# Fitting a minibinder to a helical face of CheX

The binder covers a surface of the chemotaxis phosphatase CheX, from Demequina, that is built from helices and their adjoining loops. Nonpolar side chains lie here alongside acidic and neutral polar groups. The starting design, a 67-residue minibinder, meets this surface with four strands and its N-terminal loop.

Target sequence, possibly one domain of the protein: MTATIDWAPVLAGDPLLQISQELFSTMIDLEPGLVERWVGDRPILDDPRYTWVDVAGEQLVRVVIGTGRETGEAITRALLGLPDGTPVSDEDYVDAVGEVANVVCGNVKSLVTHPGTLTIPVVAPAAPALEHGTCLEDACLSWRGAPITVALWLLP

Starting binder sequence: ERIRRRAAFRLPKKGDGNQFLTFFIRVPPDGKSLELRYLDNDANEVQSYELKNFDEVLEKIEEILSQ

Backbone model:
Amino acid sequence: MTATIDWAPVLAGDPLLQISQELFSTMIDLEPGLVERWVGDRPILDDPRYTWVDVAGEQLVRVVIGTGRETGEAITRALLGLPDGTPVSDEDYVDAVGEVANVVCGNVKSLVTHPGTLTIPVVAPAAPALEHGTCLEDACLSWRGAPITVALWLLP
Amino acid sequence: ERIRRRAAFRLPKKGDGNQFLTFFIRVPPDGKSLELRYLDNDANEVQSYELKNFDEVLEKIEEILSQ
């Protein structure tokens, strides 16, 4: 019979923080240490944007990343090697924050050996509908002092 | 100059246990090489290699995973 994914050992390792630290260190910052756990109350995102990627399959998994718009633009400049202050087109923005969501979701997929396929990233000013989902982890992070949220959901 | 070919892979290290490394690969703007990066947790450093082609990338990854 098809085995249910056992999330417990994966979640015990704080995977969203670890995956995010590895991703930002290698692709964005080119040094470790700029992503940390957010201290204090859940942050308020200024001019929020949400990016999500799903793993489609028998068990639907969604990773949702929240940033302020300026934070997403800074991520885009760093990923694409653009100078500070360079205007960020919508196309480049979606490409970059979508890549971040792809990497996080792909790493989650690998950790639990999920057989499904990643969906194309979606970027929107509002968070996706998560009614009736189960939140497995909701990490509030700080990147260079700016808040980033990363959430892992199981959807019916 | 904006669109860069890139990928990330999370791969298990050889041996017992659930130790993994995430490798990031990108094609620089000149398109003539491949950059491979990973976080070396022991040294707390990002390691970066410029390699000629994907065969060299796979060889380097296998070498690193065998450490």

All structures are computed, and every statement about binding is a prediction drawn from a modeled interface, not a measurement.

Below, target residues are marked "target" or "CheX", and all others belong to the binder. At the outset, Phe24 rests against target Leu23, Thr26, Met27 and Val103, while Arg2, Arg6 and Arg10 form salt bridges with target Asp92, Asp95 and Glu22, respectively. Each mutant is made from the running best, initially the starting design, and compared with it.

## 1. p.Thr22Val/p.Glu45Lys

This pair of replacements is expected to reduce affinity. Thr22, on strand 2, hydrogen bonds to target Glu22 and Asn107, and valine lacks its hydroxyl. Lysine reverses the charge of Glu45, a strand 4 residue with no stable target contact. The mutant cannot be placed reliably on CheX, so the cause stays open and the starting design is retained.

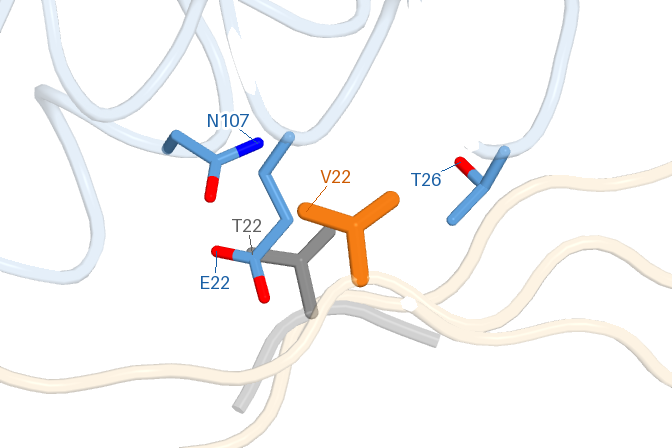
The p.Thr22Val site, with the old side chain in gray, the new one in orange, and target Glu22, Thr26 and Asn107 in blue. Dashes in these pictures mark polar contacts in a single prediction; the text follows the consensus of the predictions, so the two can differ.

## 2. p.Thr22Val/p.Arg37Asn

The mutant scores about level with the starting design and is not adopted. Val22 still touches target Glu22 and hydrogen bonds to it through the backbone. On strand 3, Asn37 preserves arginine's hydrogen bond to the backbone of target Thr26, though it no longer reaches target Leu30. A short amide appears sufficient for that bond.

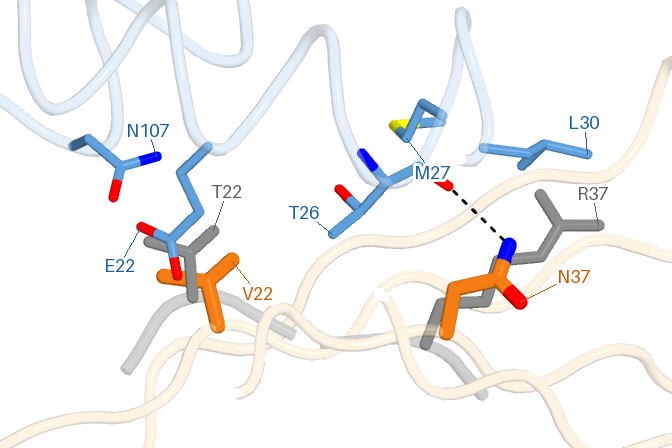
Replacements p.Arg37Asn and p.Thr22Val beside target Glu22, Thr26, Met27, Leu30 and Asn107.

## 3. p.Ala8Tyr/p.Thr22Val/p.Phe24Ala/p.Arg37Asn

Together these replacements are expected to enhance affinity, and all four enter the running best. On strand 1, Ala8 touches only target Val103, whereas Tyr8 also reaches target Glu22, Leu23 and Asn107, hydrogen bonding to the glutamate. On strand 2, Ala24 keeps target Thr26 and Met27 but gives up target Leu23 and Val103.

Only positions 8 and 24 distinguish this design from mutant 2, which points to that pair. Plausibly, removing one ring makes room for another that covers the same nonpolar patch and adds a polar tip.

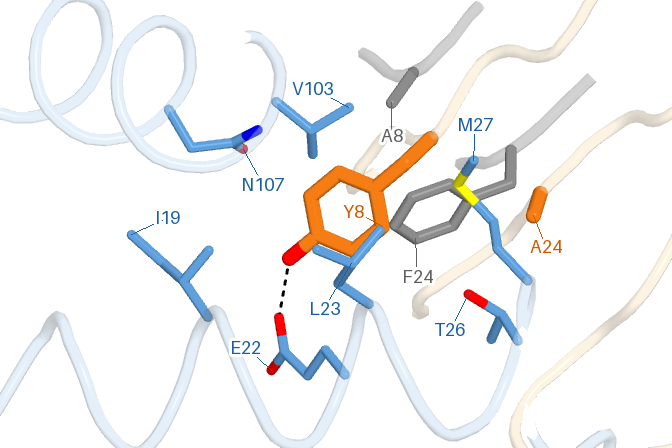
Replacements p.Ala8Tyr and p.Phe24Ala against target Glu22, Leu23, Thr26, Met27 and Val103.

## 4. p.Arg4Val

This single replacement scores far above the running best and is carried forward. Neither residue makes a lasting target contact, so direct contacts do not explain the gain. Valine favors extended backbones and may steady strand 1. Nearby, Arg2 gains contact with target Leu82 and Arg6 forms a salt bridge with target Glu99, although Tyr8 loses its hydrogen bond to target Glu22.

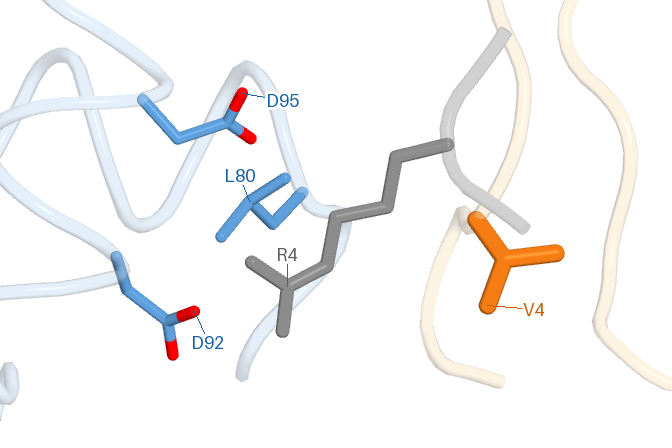
The p.Arg4Val site with target Leu80, Asp92 and Asp95.

## 5. p.Ile3Met/p.Ala7Val/p.Glu35Leu/p.Leu39Asn

A large reduction in affinity is expected, and the set is dropped. Met3 keeps isoleucine's contacts with target Leu80, while positions 7 and 35 lose only glancing ones. On strand 3, Leu39 lies against target Glu22, but Asn39 instead hydrogen bonds to target Thr26. The new bond may not repay the lost packing, though no single replacement can be blamed.

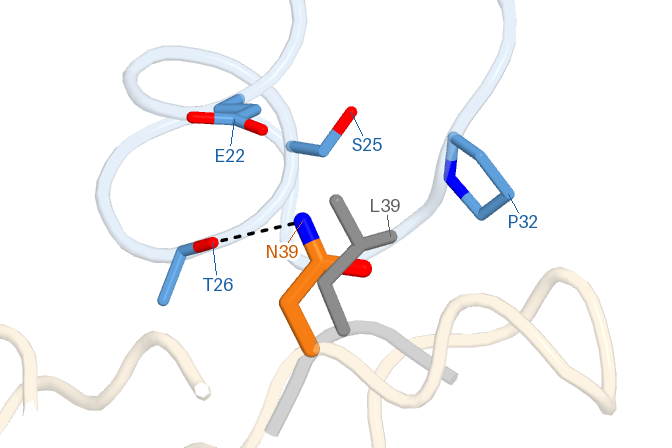
Replacement p.Leu39Asn near target Glu22, Ser25, Thr26 and Pro32.

## 6. p.Arg10Gln/p.Pro29Glu

The pair scores above the running best and is kept. By now Arg10, on strand 1, only grazes CheX, whereas the shorter, neutral Gln10 hydrogen bonds to target Asn107. Loop position 29 stays out of contact. Elsewhere, Tyr8 and Arg26 gain hydrogen bonds to the backbone of target Leu23 and Ala78, respectively. Either replacement could be responsible, perhaps by adjusting how the strands sit.

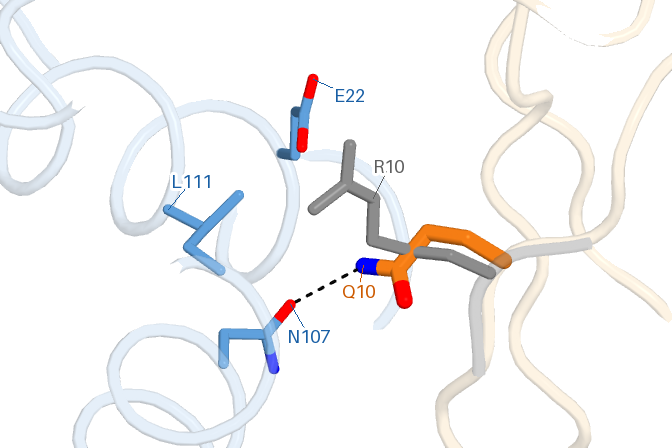
A view of p.Arg10Gln with target Glu22, Asn107 and Leu111.

## 7. p.Ile3Thr/p.Gln10Arg

This mutant scores far below the running best, which stands. In the N-terminal loop, Ile3 lies against target Leu80 and shares a backbone hydrogen bond with it. The smaller, more polar Thr3 does neither. Arg10 trades the bond to target Asn107 for a salt bridge with target Glu22, while Arg6 loses its bridge to target Glu99. A new charge pair need not offset losses elsewhere.

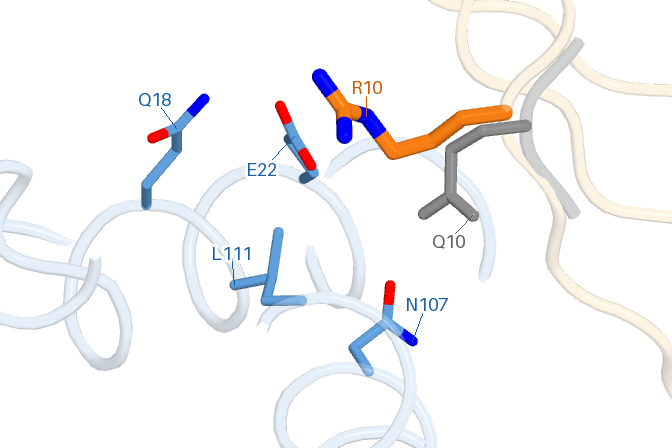
Replacement p.Gln10Arg among target Gln18, Glu22, Asn107 and Leu111.

## 8. p.Arg2Lys

Predicted affinity is essentially unchanged, so Arg2 stays. Lysine reproduces both the salt bridge with target Asp92 and the contact with target Leu82. This loop position seems to accept either long, positively charged side chain.

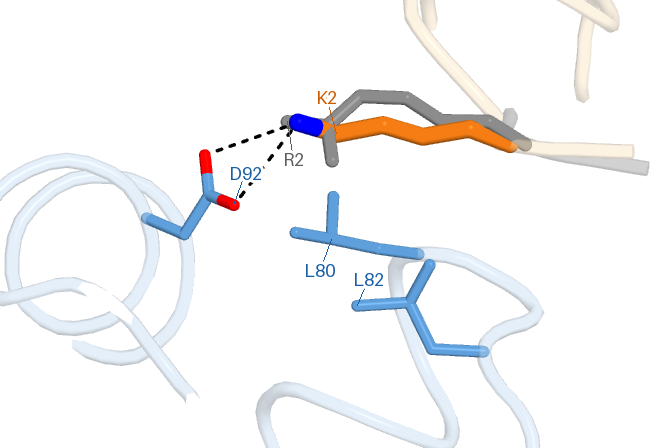
The p.Arg2Lys site beside target Leu80, Leu82 and Asp92.

## 9. p.Glu1Ile/p.Arg26Gly/p.Glu35Gln/p.Asn44Phe

These replacements are expected to reduce affinity sharply, and none is kept. Arg26, on strand 2, leans on target Leu30 and hydrogen bonds to the backbone of target Ala78. Glycine loses both and may also loosen the strand. Positions 1 and 35 are marginal to the interface, while Phe44 gains packing against target Pro32. Gly26 is the likeliest cause, though it is not tested alone.

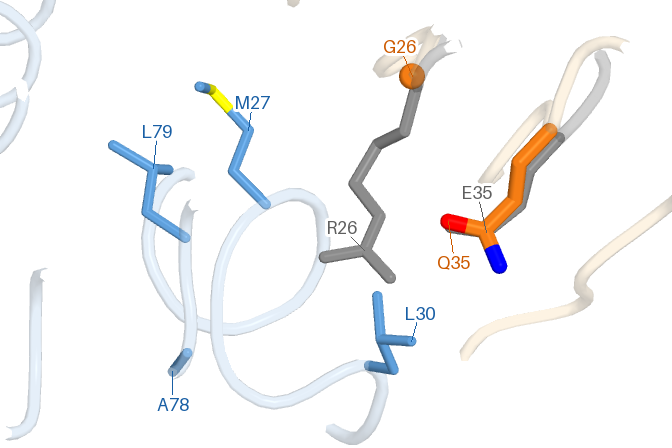
Replacements p.Arg26Gly and p.Glu35Gln with target Met27, Leu30, Ala78 and Leu79.

## 10. p.Arg2Tyr/p.Tyr8Ser/p.Glu35Phe/p.Asn44Lys

The combination scores far below the running best and is discarded. Tyr8 spans target Glu22, Leu23, Met27 and Val103, but Ser8 reaches only the valine, so a hydroxyl without the ring seems a poor substitute. Tyr2 touches target Leu80 and Leu82 but forfeits the salt bridge with target Asp92. Both losses may matter, while positions 35 and 44 remain peripheral.

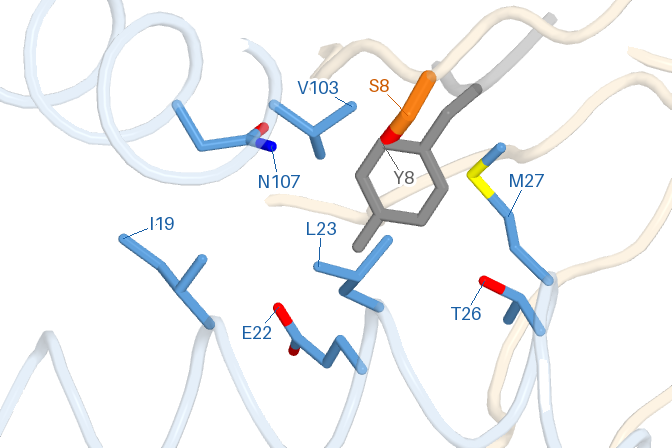
Replacement p.Tyr8Ser facing target Glu22, Leu23, Met27 and Val103.

## 11. p.Glu45Ala

No appreciable change in affinity is expected, and Glu45 remains. Glutamate and alanine alike merely brush target Pro32, suggesting that the negative charge here contributes little to the interface.

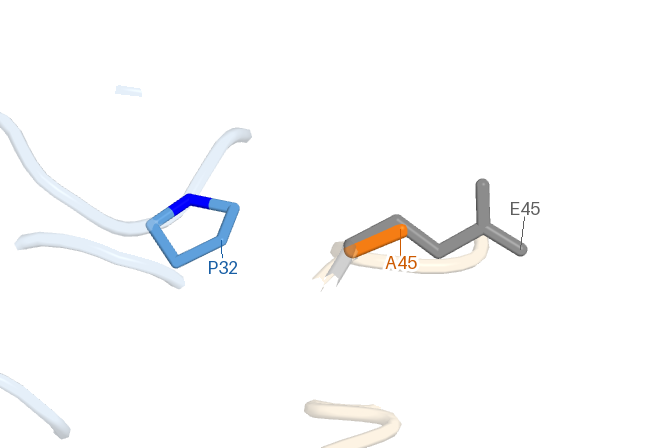
The p.Glu45Ala site next to target Pro32.

## 12. p.Arg2His/p.Ala7Tyr/p.Asn37Ser/p.Val46Leu

Predicted affinity falls steeply, leaving the running best in place. In that design, Arg2 pairs with target Asp92, Ala7 skims target Met27, Asn37 bonds to target Thr26, and Val46, on strand 4, nestles against target Ser25, Leu30 and Glu31. Histidine is mostly neutral, and the other replacements alter size or reach. Without a trustworthy model of the complex, their effects cannot be traced.

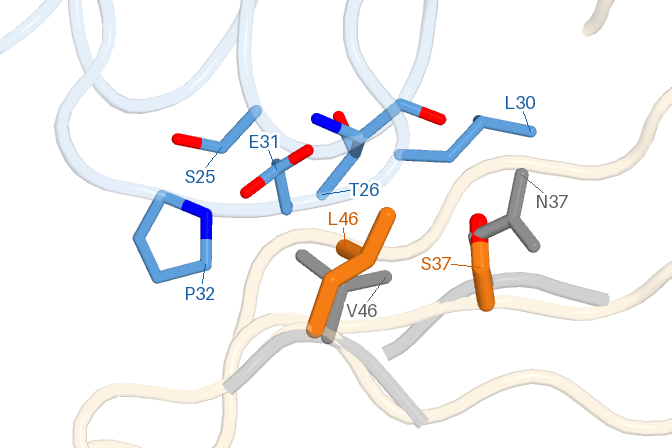
Replacements p.Val46Leu and p.Asn37Ser, overlaid on the earlier design's pose, with target Ser25, Thr26, Leu30 and Glu31.

## 13. p.Tyr8Leu

Leucine here scores below the running best, so tyrosine is retained. Leu8 still touches target Glu22, Leu23 and Val103, but loses target Met27 and the hydrogen bond to the backbone of target Leu23. The salt bridge from Arg6 and the hydrogen bond from Arg26 also disappear. This isolated replacement suggests that hydrophobicity alone is not enough, and that tyrosine's reach, flat ring or hydroxyl helps seat the binder.

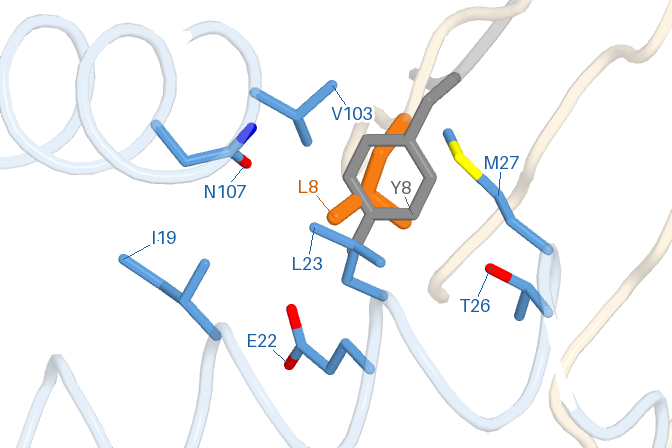
A view of p.Tyr8Leu against target Glu22, Leu23, Met27 and Val103.

## 14. p.Arg2His/p.Asn37Ile/p.Asn44Ile/p.Val46Tyr

This set is expected to reduce affinity greatly and is set aside. His2 is a poorer charge partner for target Asp92, Ile37 has no side-chain donor for target Thr26, and Tyr46 may crowd target Ser25, Leu30 and Glu31. Ile44 replaces a residue that hardly meets target Pro32. These are chemical inferences only, since the mutant's placement is uncertain.

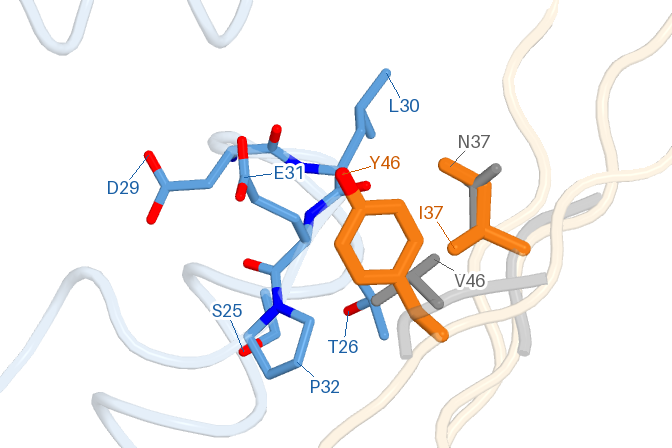
Replacements p.Val46Tyr and p.Asn37Ile, superimposed on the earlier design's pose, near target Ser25, Thr26, Leu30 and Glu31.

## 15. p.Tyr8Ile/p.Val46Asn

The pair scores far below the running best and goes no further. Ile8 keeps target Leu23, Met27 and Val103 but loses target Glu22 and tyrosine's hydrogen bond. Asn46 retains valine's neighbors, adds target Pro32 and bonds to the backbone of target Ser25. Those extra contacts do not rescue the mutant, perhaps because stripping water from an amide is costly, or because losing tyrosine dominates.

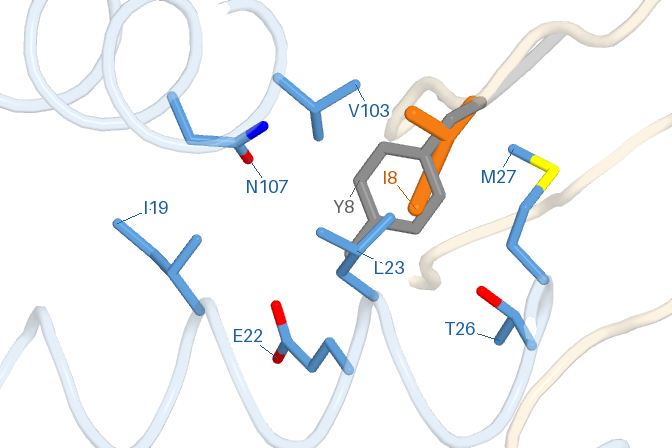
Replacement p.Tyr8Ile with target Glu22, Leu23, Met27 and Val103.

## 16. p.Tyr8Lys/p.Arg26Tyr

Much lower affinity is expected, and neither replacement is adopted. Lys8 would bring a charge to the nonpolar patch around target Leu23 and Val103. Tyr26 puts a rigid ring where flexible arginine reaches target Leu30 and Ala78. Either could be disruptive, but no dependable bound arrangement emerges to show how.

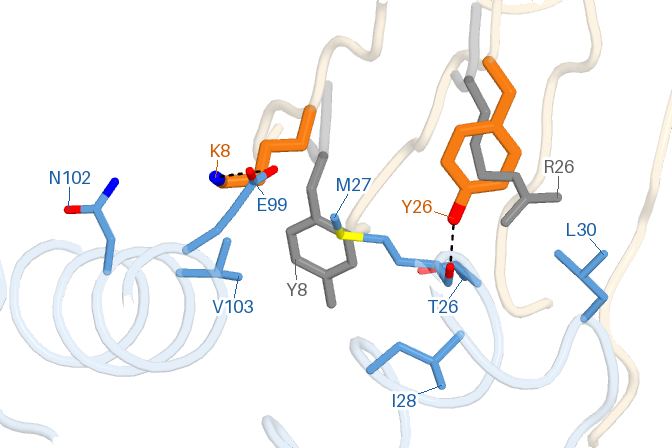
Replacements p.Tyr8Lys and p.Arg26Tyr with target Thr26, Met27, Leu30, Glu99 and Val103.

## 17. p.Gln10Ser

Serine scores on a par with glutamine, which stays. The hydrogen bond to target Asn107 vanishes and nothing replaces it, so it appears dispensable. The gain in mutant 6 may therefore owe more to removing Arg10 or to introducing Glu29.

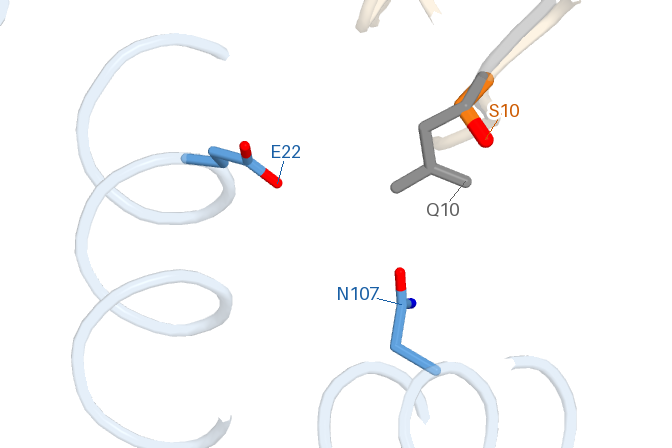
The p.Gln10Ser site beside target Glu22 and Asn107.

## 18. p.Asn37Tyr/p.Glu45Val

This mutant is expected to reduce affinity severely and is not kept. It has no reliable modeled position on CheX. Since position 45 only brushes target Pro32 and tolerates alanine, suspicion falls on Tyr37, whose ring may not fit where asparagine bonds to target Thr26. A contribution from Val45 cannot be excluded.

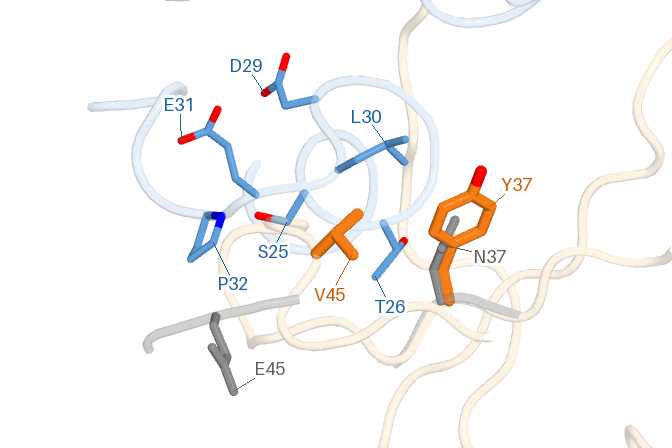
Replacements p.Asn37Tyr and p.Glu45Val, mapped onto the earlier design's pose, near target Thr26, Leu30 and Pro32.

## 19. p.Arg6Lys

Expected affinity holds roughly steady, and Arg6 is retained. From strand 1, either side chain runs along target Met27 and Leu79 and forms a salt bridge with target Glu99. A hydrocarbon stem ending in a positive charge seems to suit this mixed surface.

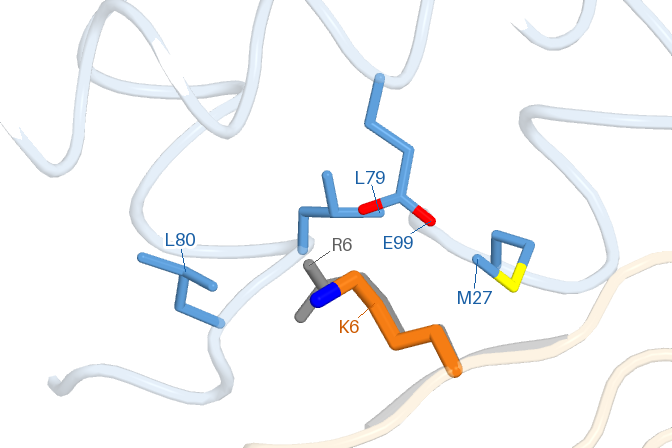
Replacement p.Arg6Lys among target Met27, Leu79, Leu80 and Glu99.

## What CheX wants from a binder

The overall best is mutant 6, which scores far above the start and has a confidently predicted interface. It carries p.Arg4Val/p.Ala8Tyr/p.Arg10Gln/p.Thr22Val/p.Phe24Ala/p.Pro29Glu/p.Arg37Asn.

Final binder sequence: ERIVRRAYFQLPKKGDGNQFLVFAIRVPEDGKSLELNYLDNDANEVQSYELKNFDEVLEKIEEILSQ

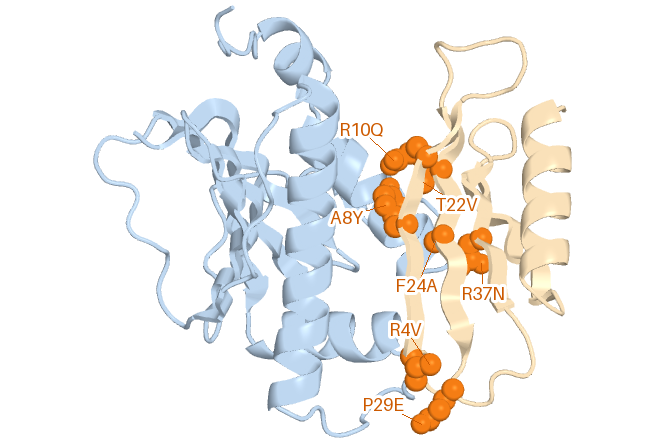
The whole final complex, with CheX in pale blue, the binder in pale orange, and side chains that differ from the start as orange spheres.

At the center, the predictions favor tyrosine at position 8, paired with a small residue at 24, covering target Leu23, Met27 and Val103. They favor arginine or lysine at positions 2 and 6, facing target Asp92 and Glu99. Valine in place of arginine at position 4 gives the largest predicted gain, apparently indirectly.

The supporting positions rest on evidence from combined replacements. The favored design has Ile3 against target Leu80, nonpolar Val22 and Leu39 along target Glu22, and compact Val46 beside target Ser25, Leu30 and Glu31. Long Arg26 and short Asn37 donate hydrogen bonds to the CheX backbone. Positions 10 and 45 allow some freedom, accepting serine and alanine, respectively.

The predictions argue most directly against replacing Tyr8. They also disfavor combinations that remove the positive charge at 2 or 26, make 3 or 39 polar, put bulky hydrophobic groups at 37, or make 46 larger or polar. An added hydrogen bond or salt bridge is not by itself a reason to expect higher affinity.